Interviewer: The target is tubulin-specific chaperone A from Hymenostomatida: MDPVLKQLKIKSGAVKRLQKEYVCYQLEEQKQKEKLEQMKQQGVDDYEIKKMTEFLEETQAVFPGCRTRLQDTLNEFTSWMNENGDNLAIKDTQEKTEAEDIIQQATQFLEQLNALN

The starting binder is a nanobody: QVQLQQSGGGLVQAGGSLRLSCAASGRTSNIYVMGWFRQAPGKEREFVGGIVVGLGLTTYADSVRGRFTISRDDAKATVYLQMNSLKPEDTAVYYCATSSSVKNVLKPEGYGIWGQGTQVTVSS

Structure prediction before any mutation:
């Protein structure tokens, strides 16, 4: 495999993986909030509610770091693509098309997160 | 604008399988999540499962985990709900829906566009 094509796959994969990680935490957070709401409605013991609340807060605490890593990795990959996107090993490949879609999706995703304040 | 067309429901015996389809048309590039909900008579719509389209990430309600599987055909902009090991309790009208974000996607209010609904009846 050509070294430039290999780098394209590694770097685009890293962006997609970080976005997927962030979304996984978002879904986990939603499930934890639903569970906590159910526990309160059912009159579950205060210690158990405290433990679940702390679990939710731990999940929420990962978002700033995940967001920063995704943004940094996207910026680095976008710069790499600006410099290498016309390389003959990748120029007209399906892998480049998929990578551009990954950049577009991650960019839009981060814009939506920024708009939430 | 996006339109959703559902198909694939019907009557099946307990233990059986059905596959529901939800075909999207129109401005499908705005679809980020496709979700499945169901509504039994006298009950509210409940989340069944969903897929984050570009990431292939799926999630399921506890009551269906291990029995239902969501997949997508990108070329047809179509999402499928494969329902195995069906129980009478799965009897409901099933709805697909779309959202442009992952916000509140376990609840109906997270979704802006809805399919017409498809009846699934599981006999004992």

How does it sit?

Designer: All the structures and binding effects here are computed predictions, not laboratory measurements. Numbering is sequential along each chain. The nanobody lies along a target helix, with its CDR2 residues Leu55, Leu57 and Thr59 covering target Gln19 to Lys31. CDR3 meets target Gln26 to Glu37, while binder Tyr32 and Ser100 reach target Phe109 and Gln112, respectively.

Interviewer: What do the binder mutations Leu55Trp and Val102Gln do?

Designer: Leu55 rests on target Gln19, Lys20 and Val23, and Val102 meets target Gln26 and Gln30. Predicted affinity is lower. Gln102 adds contacts, but Trp55 trades target Val23 for Lys16, and binder Tyr32 loses its hydrogen bond to target Gln19. Leaving the nonpolar valine may be part of the cost.

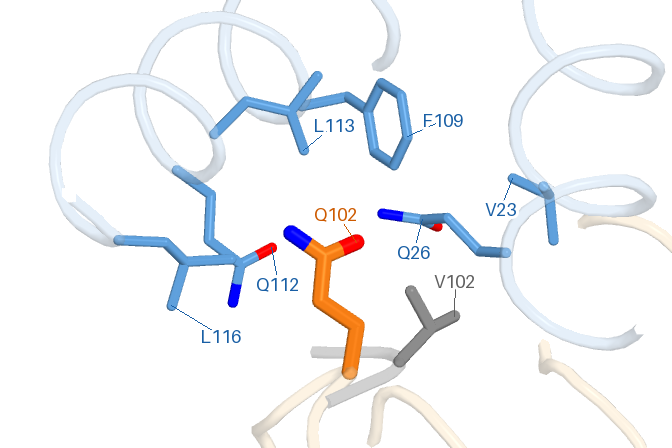
Val102Gln near target Gln26, Phe109 and Gln112, with the old side chain gray, the new one orange and target residues blue. In every panel, a dashed line is a polar contact in that particular model; the discussion ignores those that don't recur across predictions.

Interviewer: And Val105Pro with Leu106Ile?

Designer: Val105 makes a backbone hydrogen bond with target Gln30, and Leu106 lies against target Gln30 and Lys31. This mutant has lower predicted affinity than the start. Pro105 touches target Leu27, but Ile106 keeps only Gln30, whose backbone bonds with binder positions 102 and 105 disappear. Proline, which lacks an amide hydrogen, may disrupt that arrangement.

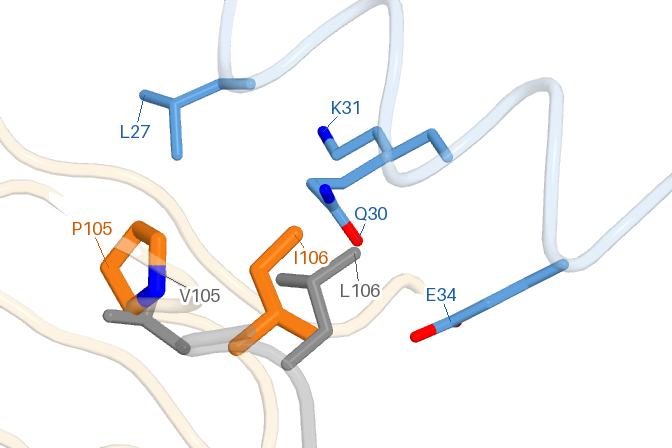
Val105Pro and Leu106Ile beside target Leu27, Gln30 and Lys31.

Interviewer: What about Gly54Ala, Gly56Asp and Lys107Arg?

Designer: Gly54 grazes target Lys16 and Gln105, Gly56 has no steady partner, and Lys107 forms salt bridges with target Glu34 and Glu37. Predicted affinity is higher, making this the best design so far. Ala54 still only grazes, Arg107 rests on Glu34 without the bridges, and binder Tyr60 gains a backbone hydrogen bond with target Lys31. Asp56 brushes target Lys20, so charge attraction might help, but the contacts don't clearly explain the gain.

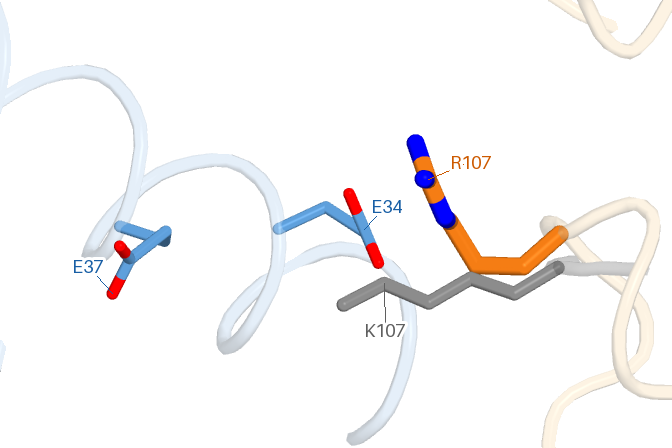
Lys107Arg beside target Glu34 and Glu37.

Interviewer: From there, Ala54Ser, Leu55Lys and Arg107Pro?

Designer: Ala54 skims target Lys16 and Gln105, Leu55 covers target Gln19, Lys20 and Val23, and Arg107 touches target Glu34. Predicted affinity is far lower, and the binder cannot be placed reliably. A lysine facing target lysines could be repelled, and proline could distort CDR3.

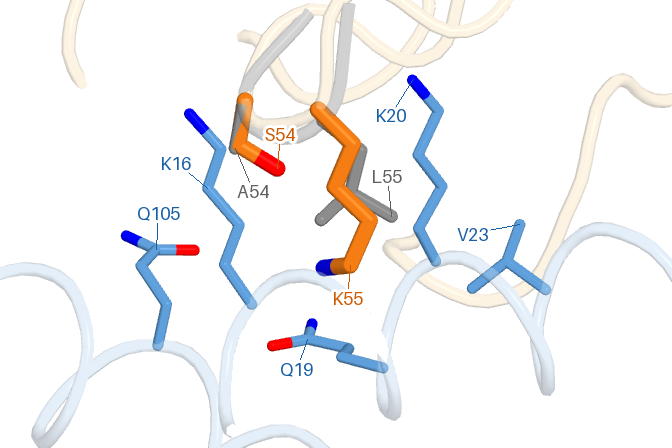
Ala54Ser and Leu55Lys, overlaid on the earlier pose, near target Lys16, Lys20 and Val23.

Interviewer: How do Tyr32Arg, Leu55Trp and Leu106Ile fare?

Designer: Tyr32 hydrogen-bonds to target Gln19, Leu55 covers the patch around target Val23, and Leu106 meets target Gln30 and Lys31. Predicted affinity comes out lower. Trp55 and Ile106 both broaden their contacts, but Arg32 only brushes target Gln108, and binder Thr59 loses its hydrogen bond to Lys31. The lost bonds may outweigh the extra packing.

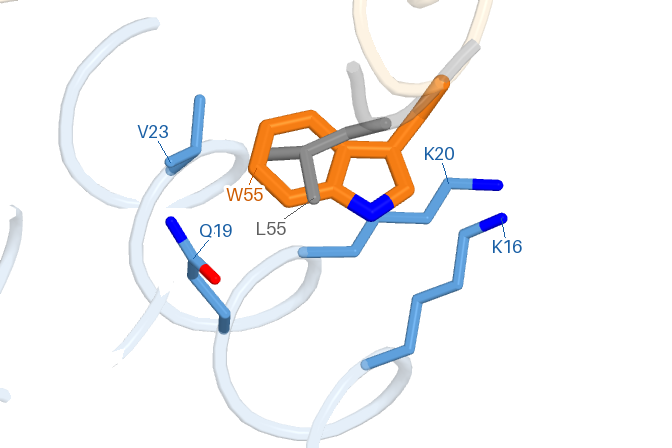
Leu55Trp among target Lys16, Gln19, Lys20 and Val23.

Interviewer: What of Leu57Phe with Asn104Tyr?

Designer: Leu57 nestles among target Lys20, Val23, Cys24 and Leu27, while Asn104 hardly reaches target Gln30. The pair gives much lower predicted affinity. Phe57 loses Lys20, Tyr104 stays peripheral, and binder Tyr60 loses its bond with target Lys31. The ring may fit leucine's niche poorly, though these modest shifts don't fully explain the drop.

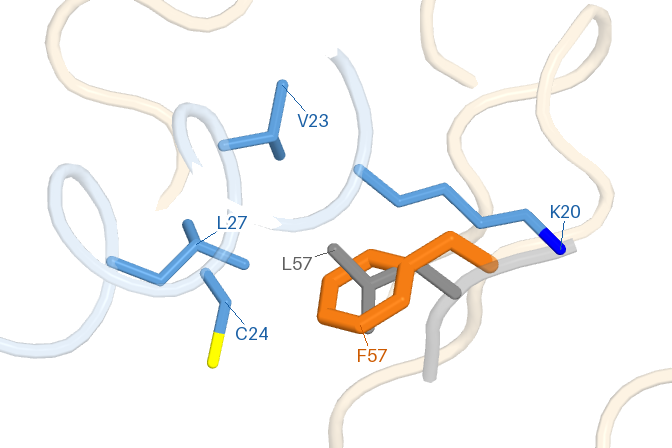
Leu57Phe among target Lys20, Val23, Cys24 and Leu27.

Interviewer: And Leu57Thr with Leu106Gln?

Designer: Leu57 fills that same niche, and Leu106 leans on target Gln30 and Lys31. Again, predicted affinity is far lower. Thr57 makes only glancing contact, and Gln106 retains just Lys31. Swapping both leucines for polar residues probably sacrifices buried nonpolar surface in both loops.

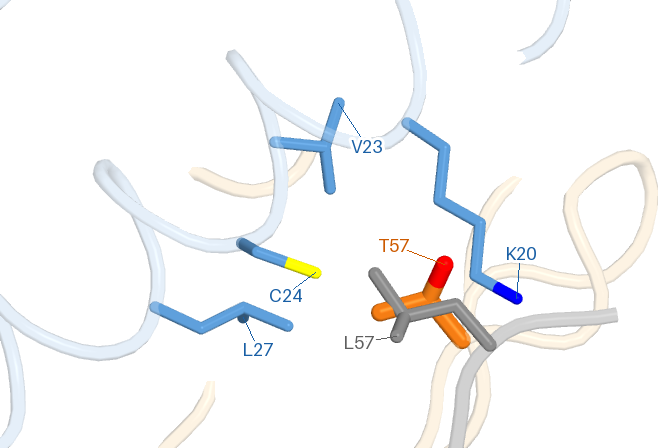
Leu57Thr beside target Lys20, Val23, Cys24 and Leu27.

Interviewer: What happens with Val102Leu, Leu106Asp and Arg107Asn?

Designer: Val102 has a backbone bond with target Gln30, Leu106 covers target Gln30 and Lys31, and Arg107 meets target Glu34. Predicted affinity is much lower, with no dependable binding position. Adding a negative charge and removing a positive one near the target's glutamates is a plausible cause.

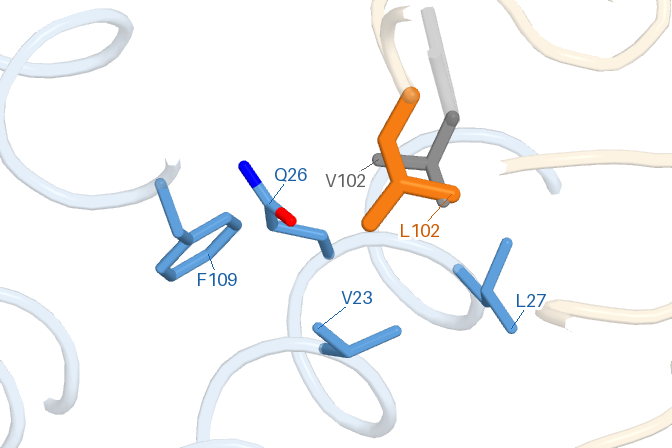
Val102Leu near target Val23, Gln26, Leu27 and Phe109.

Interviewer: How about Ala54Phe and Leu55Phe?

Designer: Ala54 scarcely reaches target Lys16 and Gln105, and Leu55 sits on target Gln19, Lys20 and Val23. Together they give higher predicted affinity, and this becomes the best design so far. Phe54 presses against target Lys16, Ile102 and Gln105, while Phe55 keeps leucine's partners and adds Lys16. They also form backbone hydrogen bonds with Lys16 and Lys20, respectively, although binder Tyr32 loses its bond to Gln19. The rings probably bury the isoleucine and the lysines' hydrocarbon stems, but neither mutation can be credited alone.

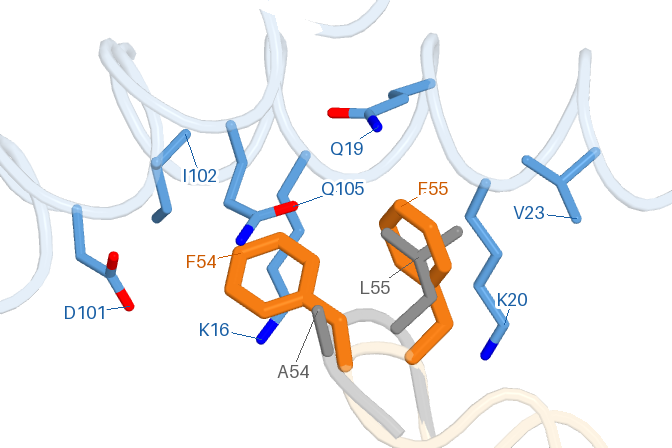
Ala54Phe and Leu55Phe among target Lys16, Lys20, Val23, Ile102 and Gln105.

Interviewer: On that design, Phe54Pro and Val105Gly?

Designer: Phe54 spans target Lys16, Ile102 and Gln105, and Val105 has its backbone bond with target Gln30. Predicted affinity is lower. Gly105 preserves that bond, whereas Pro54 touches only Gln105. Losing the ring likely matters, and glycine may loosen CDR3.

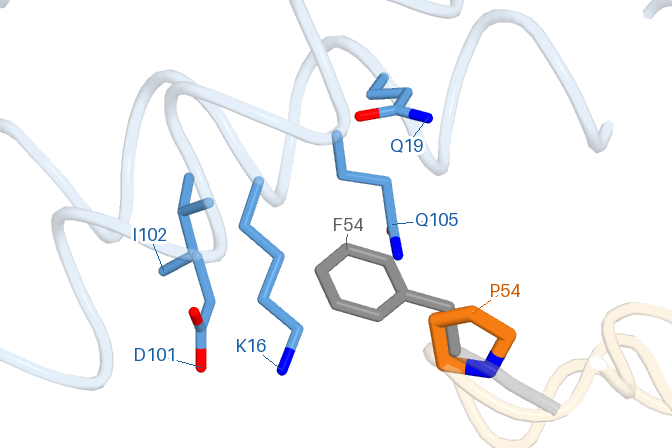
Phe54Pro near target Lys16, Ile102 and Gln105.

Interviewer: And Val102Arg with Arg107Pro?

Designer: Val102 bonds with target Gln30, and Arg107 rests on target Glu34. The result is far lower predicted affinity and an uncertain placement. A long, charged side chain at 102 might crowd the interface, or proline might bend the loop.

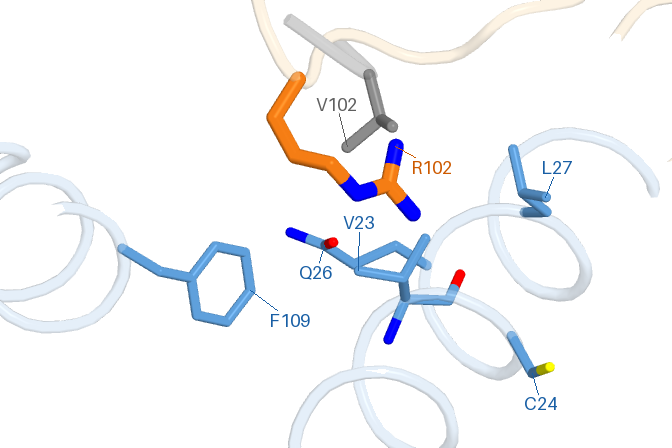
Val102Arg, overlaid on the earlier pose, near target Val23, Gln26, Leu27 and Phe109.

Interviewer: What do Phe54Leu and Val102His give?

Designer: Phe54 contacts target Lys16, Ile102 and Gln105, and Val102 contacts target Gln30. Predicted affinity is much lower. His102 adds a hydrogen bond to target Gln26 and touches target Phe109, but Leu54 holds only Gln105, and the backbone bonds at binder positions 54 and 55 vanish. The additions apparently cannot offset a loosened CDR2.

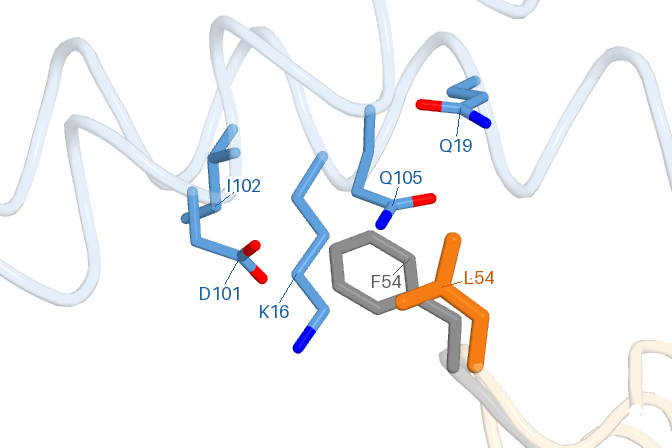
Phe54Leu beside target Lys16, Ile102 and Gln105.

Interviewer: What about Val102His, Asn104His and Leu106Ser?

Designer: Val102 bonds with target Gln30, Asn104 grazes it, and Leu106 now spans target Gln30, Lys31 and Glu34. This mutant's predicted affinity is far lower, and its position is too uncertain to read contacts from. Small, polar serine probably cannot replace leucine's packing, though the histidines may contribute.

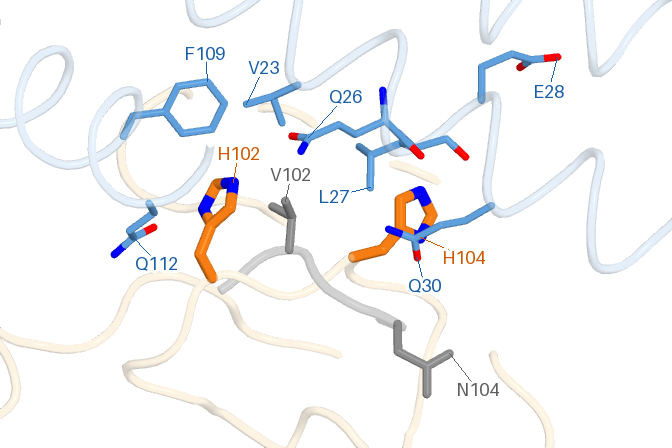
Val102His and Asn104His, overlaid on the earlier pose, near target Gln26, Gln30 and Phe109.

Interviewer: And Phe55Tyr, Val105Glu and Leu106His?

Designer: Phe55 covers target Lys16, Gln19, Lys20 and Val23, Val105 bonds with target Gln30, and Leu106 spans target Gln30, Lys31 and Glu34. Predicted affinity ends up much lower. Tyr55 hydrogen-bonds to Gln19 but leaves Val23, Glu105 lies against target Leu27, and His106 loses Glu34. Binder Thr59 and Tyr60 also lose their bonds with Lys31. These more polar side chains may suit the helix's nonpolar stretch poorly.

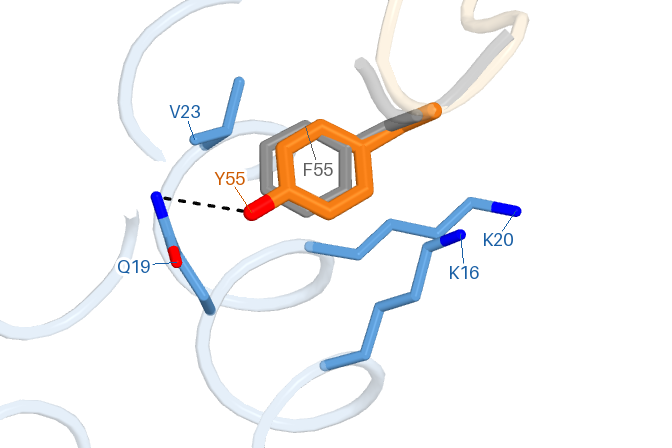
Phe55Tyr among target Lys16, Gln19, Lys20 and Val23.

Interviewer: How do Phe54Gly, Phe55Leu and Arg107Lys compare?

Designer: The phenylalanines cover the area around target Lys16, Lys20 and Ile102, and Arg107 touches target Glu34. With these starting residues restored, predicted affinity is lower. Lys107 regains its salt bridges, but Gly54 makes little contact and Leu55 keeps only target Gln19 and Val23. That suggests the aromatic packing is worth more than the bridges.

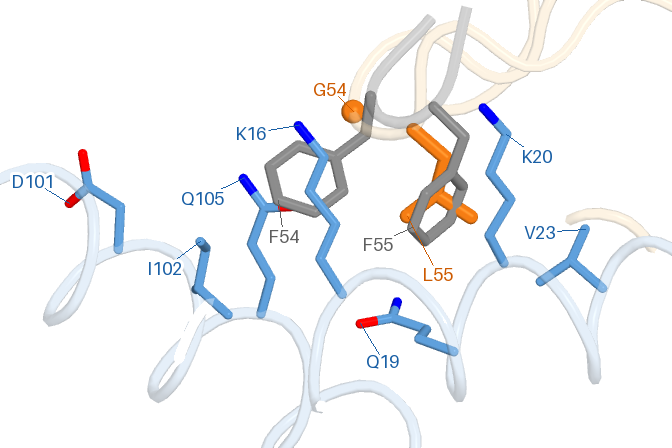
Phe54Gly and Phe55Leu near target Lys16, Lys20, Val23 and Ile102.

Interviewer: Which design is best overall?

Designer: The one carrying Gly54Phe, Leu55Phe, Gly56Asp and Lys107Arg, with a confidently modelled interface and far higher predicted affinity than the start: QVQLQQSGGGLVQAGGSLRLSCAASGRTSNIYVMGWFRQAPGKEREFVGGIVVFFDLTTYADSVRGRFTISRDDAKATVYLQMNSLKPEDTAVYYCATSSSVKNVLRPEGYGIWGQGTQVTVSS

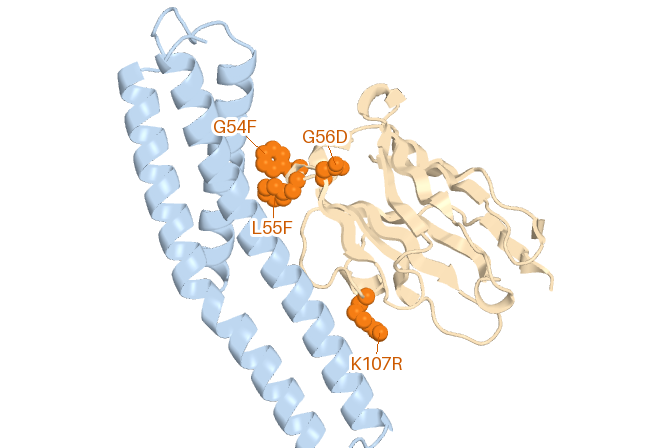
The final complex, with the target pale blue, the binder pale orange and side chains that differ from the start as orange spheres.

Interviewer: So what does this target want from a binder?

Designer: The predictions favor nonpolar packing along its helix, supported by backbone hydrogen bonds. In CDR2, that means phenylalanines at 54 and 55 around target Lys16 and Lys20, Val52 against target Val23, and Leu57 beside target Cys24 and Leu27. Binder Thr59 and framework Tyr60 hydrogen-bond with target Lys31. In CDR3, they favor valines at 102 and 105 making backbone bonds with target Gln30, leucine at 106, and a positive residue at 107 near target Glu34.

They disfavor mutants with smaller residues at 54, tryptophan or polar residues at 55, replacements for Leu57, Val102 or Leu106, or prolines in these loops. Because the mutations come in groups, each single-position preference remains an inference.